# Interface mutations in a minibinder against RNA polymerase subunit omega

The site on the omega subunit of DNA-directed RNA polymerase from Campylobacter jejuni subsp. doylei posed a mixed chemical problem. A binder had to satisfy the backbone hydrogen bonds of a strand while covering a helical surface where hydrophobic and charged side chains lay close together. All structures and binding outcomes described here were computed, and none came from an assay.

Target sequence: MDKRIEEVAAKALEKMGNDRYRLSLVVAKRAEQLANGATPLVDFDKNKNKLADIALYEIAENKITLEGLVETNR

Starting 90-residue minibinder: DNLDSRYKYAIYIMRRADGSLESLYIELTSPKGRKHVLFVYPRENGETYTVTDENGKAIIVTDLDLERRPSKKDLSLILEEAIKAGFDLN

In silico complex, binder last:
């Protein structure tokens, strides 16, 4: 049991307006960015942490947010 | 002929707490319906951007203005430079 990650996930959810779909979307996209070489915005020392957990910490600590989705379908 | 008019974009804008651009996550759908991802990161000089694909292929693109929101011109330039550099976006 890791009480810290459960608390972090709850805080990240609050940052997303309690929108679970929006939270999971941001976490997934950020995790892909981290896998592609993005620099973590939180002081996690290694790539030994799960990328989705790093993303949750970034959101919970208010280091990153999703402004919105822009589509160009015309 | 405008390449961006034949591609569909879905753009996720990641911002830092101060409102500055941290990165873009761009989903592309090619004219053939294939999906691709481009990642865009501001470089530390603040004037250029790194654009990468899913495979880690990377280029540096200039003359973008992404601070507020990507324009159609910015997106077209990103796509054009990626294709010129050999990104597989078919």
């Amino acid at each position: 049991m890791d009480k810290r990650i459960e608390e972090v996930a709850a805080k990240a959810l609050e940052k997303m307006g309690n929108d679970r779909y929006r939270l999971s979307l941001v976490v997934a996209k950020r995790a892909e960015q981290l896998a592609n070489g993005a620099t973590p915005l939180v002081d996690f020392d290694k790539n030994k942490n799960k990328l989705a957990d790093i993303a949750l910490y970034e959101i919970a600590e208010n280091k990153i947010t999703l402004e919105g989705l822009v589509e160009t379908n015309r | 002929d405008n390449l961006d008019s034949r591609y569909k974009y879905a753009i996720y804008i990641m911002r830092r707490a101060d409102g500055s651009l941290e990165s873009l996550y761009i989903e592309l759908t090619s004219p053939k319906g294939r999906k691709h991802v481009l990642f865009v990161y501001p470089r530390e000089n603040g004037e250029t951007y790194t654009v990468t694909d899913e495979n880690g292929k990377a280029i540096i693109v200039t003359d973008l203005d992404l601070e507020r929101r990507p324009s159609k011109k910015d997106l077209s330039l990103i796509l054009e430079e990626a294709i010129k550099a050999g990104f597989d976006l078919n």

Each mutant was compared with its parent, the best design at that point. Residues belong to the binder unless identified as the target's.

## 1. M14->F

M14, in strand 1, lay against target V26, I64 and L66. When M14->F was modeled, the complex was destabilized, and the parent was retained. No reliable pose emerged, but the rigid ring may have fitted less easily than methionine in this sequence background.

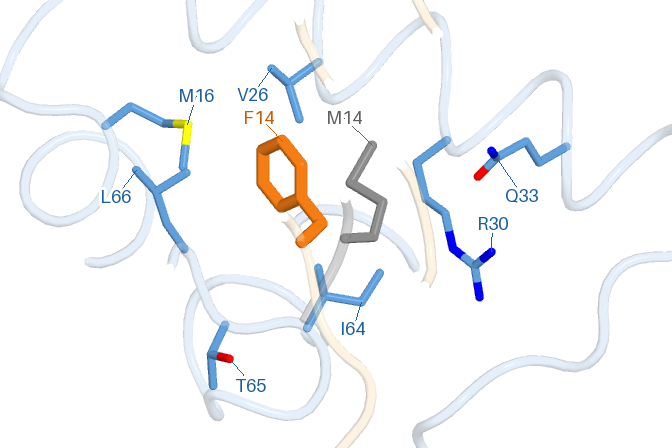
M14->F, with the old side chain gray, the new one orange, and target residues including V26, I64 and L66 blue. In every panel, a dashed line is a polar contact in that particular model; the text follows the consensus of the predictions, so the two can differ.

## 2. Y9->I, S23->N, L24->T, Y41->W

S23 in strand 2 hydrogen-bonded to target Q33, and Y41 in strand 3 contacted target A38, while Y9 and L24 were peripheral. The model suggested that these four mutations greatly hindered recognition, and they were dropped. The mutant could not be placed confidently. Added bulk at 23 or 41 was a possible cause, but neither was isolated.

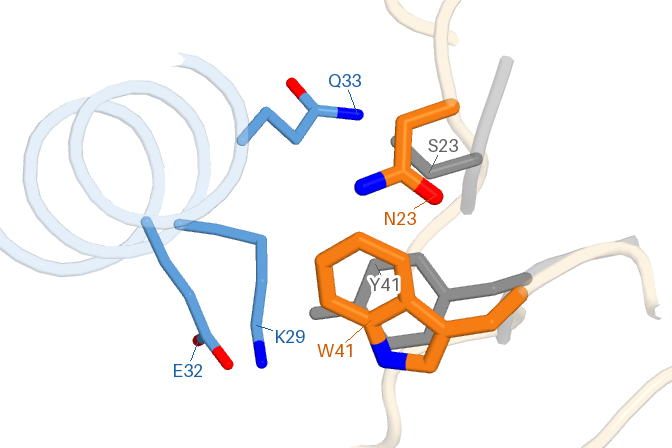
Y41->W and S23->N near target K29, E32 and Q33, with the old binder superposed on the new pose.

## 3. M14->F, A58->S, T62->S, K72->E

M14 contacted target V26, I64 and L66, and K72 in helix 1 sat near the like-charged target R74. A58 and T62, in strand 5, had no steady partners. With all four mutations in place, the binder roughly matched the parent in predicted binding and was not adopted.

F14 met target Q33, I64 and L66, but T52 and D53 lost their hydrogen bonds to target N36. E72 formed no stable contact, although relief of charge repulsion may have offset the losses.

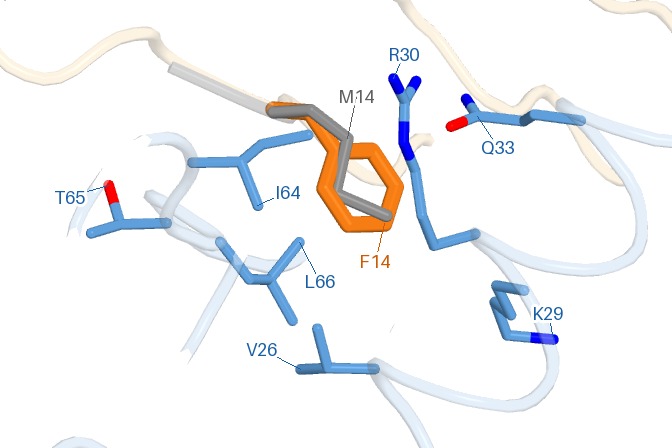
M14->F among target residues including Q33, I64 and L66.

## 4. A10->V, I11->V, D53->H, K72->H

In strand 1, A10 grazed the target, and I11 both contacted target V70 and paired with its backbone. The D53 backbone bonded to target N36, and K72 neared target R74. When these mutations were modeled, the complex was destabilized, so the parent stood.

V10 reached target L69 and V11 kept the backbone bond, but neither histidine engaged. The pose shifted, drawing Y12 off target L25 and K29, which possibly contributed to the decline.

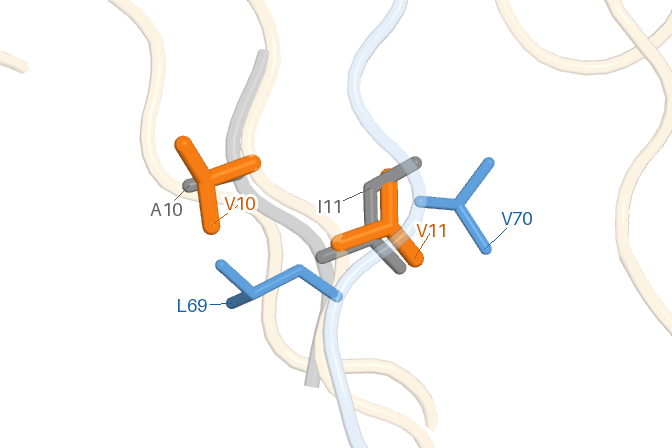
I11->V and A10->V beside target L69 and V70, with the old binder overlaid on the new pose.

## 5. K8->T, A10->Y, R15->L, R16->M

Of these strand 1 residues, only R15 was firmly engaged, pairing with the backbone of target T65 and forming a salt bridge to target E67. The model suggested that the combination hindered recognition, and it was set aside. No dependable pose was obtained. Removal of the salt bridge was a plausible but unisolated cause.

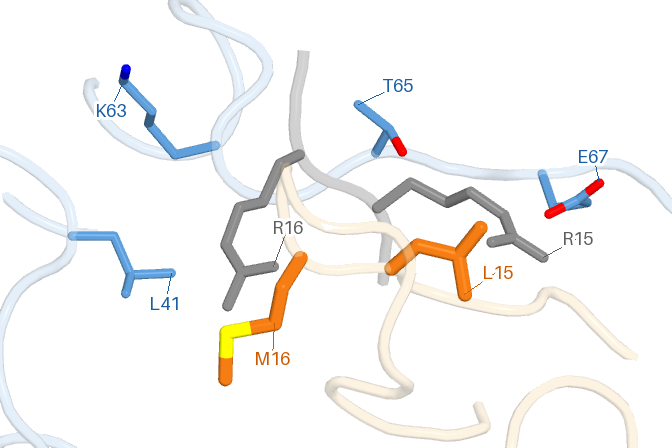
R15->L and R16->M with target L41, K63, T65 and E67.

## 6. Y25->D

Y25, in strand 2, rested on target K29 and E32 and hydrogen-bonded to the latter. With Y25->D in place, the binder was predicted to underperform the parent, so tyrosine stayed. The pose was uncertain, but aspartate probably sacrificed ring packing and brought a negative charge toward target E32.

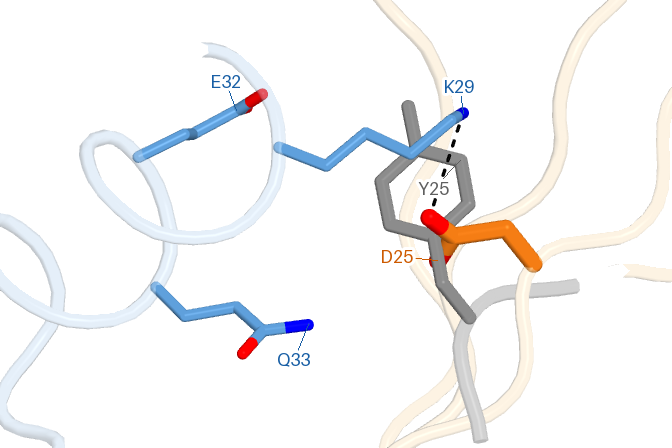
Y25->D with target K29, E32 and Q33.

## 7. R15->V

R15, the partner of target T65 and E67, was here replaced alone. When R15->V was modeled, the complex was destabilized, and arginine was kept. V15 only brushed target K63, I64 and T65, and in the shifted pose I13 lost its backbone bond to target E67. The long cationic side chain apparently helped align the paired strands.

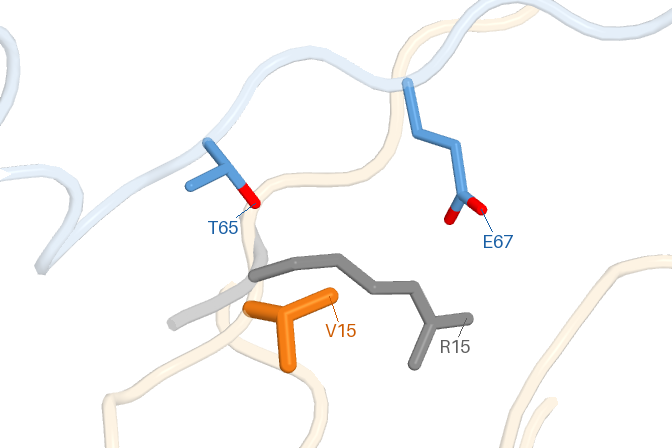
R15->V beside target T65 and E67.

## 8. Y41->F

Y41 lay against A38 in a target loop. The model suggested that Y41->F enhanced recognition, and this mutant became the parent.

In a shifted pose, F41 met K29 and Q33 on the target helix, R16 reached target L41, and A17 paired with the backbone of target K63. Y12 left target L25 and K29. Without a hydroxyl to desolvate, the ring may have been easier to bury.

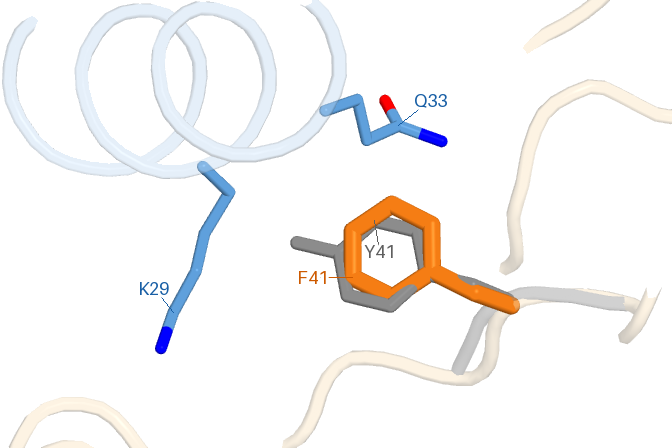
Y41->F near target K29 and Q33, with the old binder superposed on the new pose.

## 9. I11->V

In the new parent, I11 contacted target E71. With I11->V in place, the binder about equaled the parent in the prediction and was not carried forward. V11 packed against target L69 and bonded to its backbone, suggesting that either β-branched residue suited this strand position.

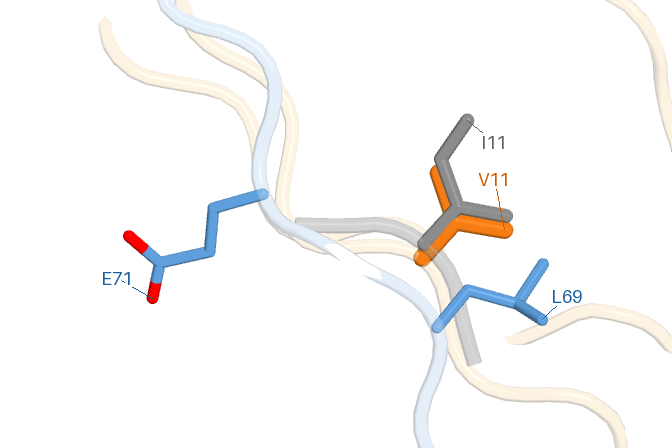
I11->V with target L69 and E71.

## 10. R6->E, Y9->Q, Y12->M, M14->W

Loop residue R6 had no steady partner, while Y9 lay along target E71 to N73. Y12 touched target R22, L66 and G68, and M14 touched target M16 and I64 to L66. When the four mutations were modeled, stability was essentially unaffected, and the parent remained.

The pose moved, with Q9 pairing with the backbone of target T72 and M12 meeting target K29 and L66. W14 spanned the target's helix and strand, but losses such as the contact of R16 with target L41 may have cancelled any benefit.

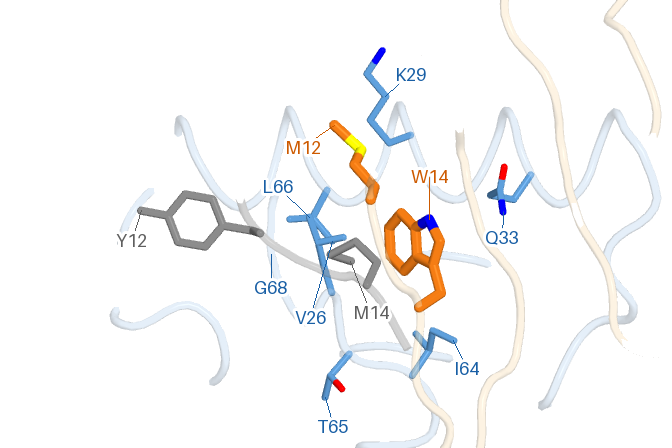
M14->W and Y12->M among target residues including V26, K29, Q33, I64 and L66.

## 11. D4->I, I11->V, M14->F, E54->R

Loop residues D4 and E54 respectively grazed target N73 and hydrogen-bonded to target Y21. I11 contacted target E71, and M14 contacted target M16 and I64 to L66. The model suggested that this set enhanced recognition, and all four mutations were carried forward.

The pose shifted, and R54 formed a salt bridge with target E32. F14 met target Q33, I64 and L66, V11 paired with target V70, and I4 found no steady partner. Y12 regained target K29. The new charge pair plausibly helped, though this mutant could not separate the contributions.

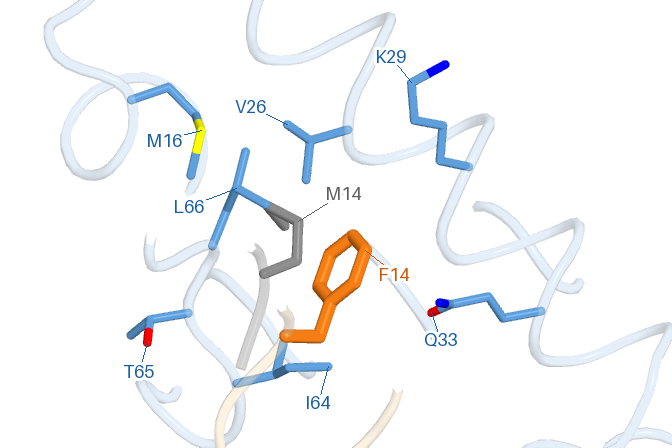
M14->F with target residues including M16, Q33, I64 and L66.

## 12. R54->H

R54 was paired with the carboxylate of target E32. With R54->H in place, the binder was predicted to fall far short of the parent and was discarded. H54 made no lasting contact, and the pose shifted, separating Y12 from target K29 and F14 from target Q33. Histidine, shorter and mostly neutral, probably could not replace a salt bridge that anchored the binder to the target helix.

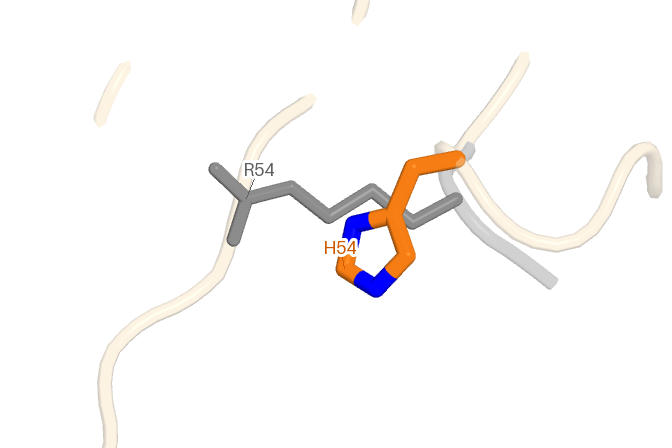
R54->H, with the old binder overlaid on the new pose and no target residue close enough to draw.

## 13. N45->D

N45 occupied a loop without steady target contact. When N45->D was modeled, stability was little changed, and asparagine was retained. D45 was likewise unengaged, which probably explained the tolerance, even though R69 lost a salt bridge to target E67.

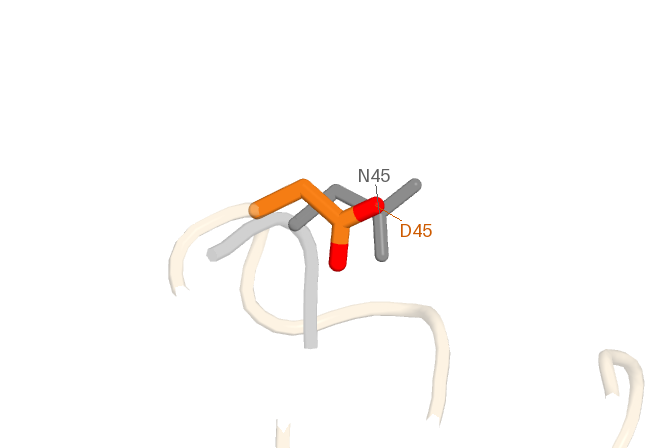
N45->D, with no target residue near enough to show.

## 14. K72->E

K72 had no persistent target contact in this parent. The model suggested that K72->E enhanced recognition, and the mutant became the parent.

E72 formed a salt bridge with target R74, which also gained hydrogen bonds from the backbones of I4 and Y7. Charge reversal likely helped secure the target's C-terminus. The bridge had been absent in mutant 3, so it appeared to depend on the surrounding sequence.

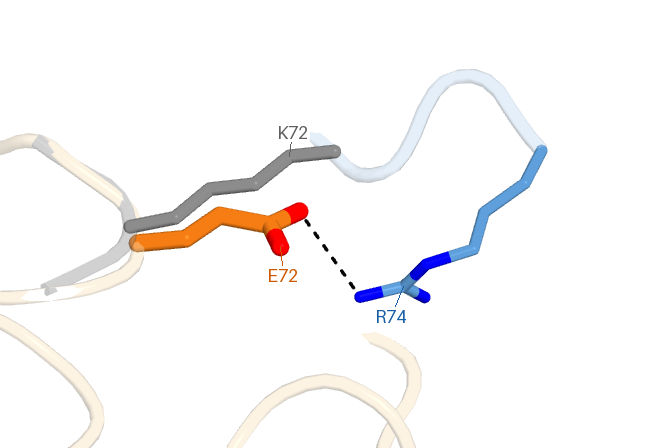
K72->E beside target R74.

## 15. L24->I

L24, in strand 2, made only glancing contact with target Q33. With L24->I in place, the binder underperformed the parent in the prediction, and leucine was kept. I24 was equally peripheral, so local contacts did not explain the result. I4 and Y7 lost their bonds to target R74, suggesting an indirect effect.

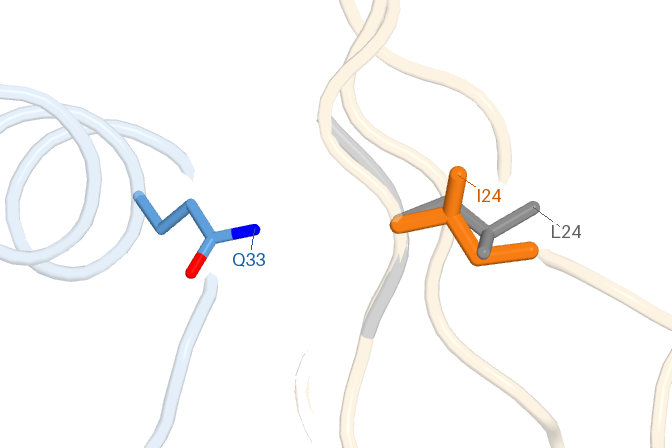
L24->I beside target Q33.

## Best design and interface requirements

Mutant 14 was the best design, with predicted binding far better than that of the start. It carried D4->I, I11->V, M14->F, Y41->F, E54->R and K72->E.

Final sequence: DNLISRYKYAVYIFRRADGSLESLYIELTSPKGRKHVLFVFPRENGETYTVTDRNGKAIIVTDLDLERRPSEKDLSLILEEAIKAGFDLN

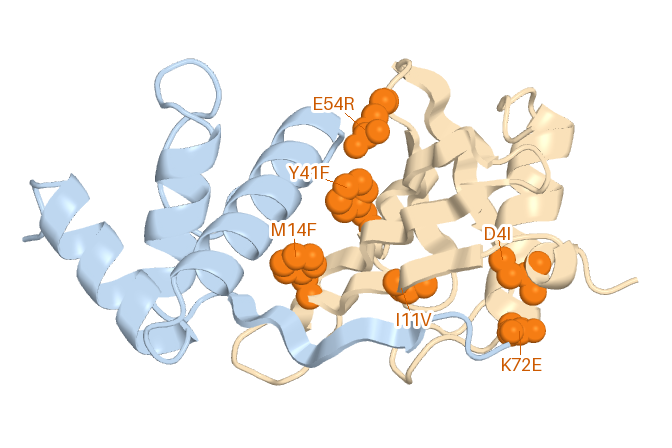
The final complex, with the target pale blue, the binder pale orange, and side chains that differ from the start as orange spheres.

The predictions favored a binder whose strand 1 paired with the target backbone between T65 and T72, through Y9, V11, I13 and R15. Large hydrophobic side chains at 12 and 14 covered target L25, I64 and L66, although the outcome with F14 depended on context. Against the target helix, the preferred residues were tyrosine at 25 and phenylalanine at 41, alongside F39.

Around this core, the models favored complementary charges: R15 for target E67, R54 for target E32 and E72 for target R74, with the unvaried E22 and E27 meeting target R30 and K29. The changes they disfavored were replacing either of those arginines with a shorter, uncharged residue, placing aspartate at 25, and substituting β-branched isoleucine at 24.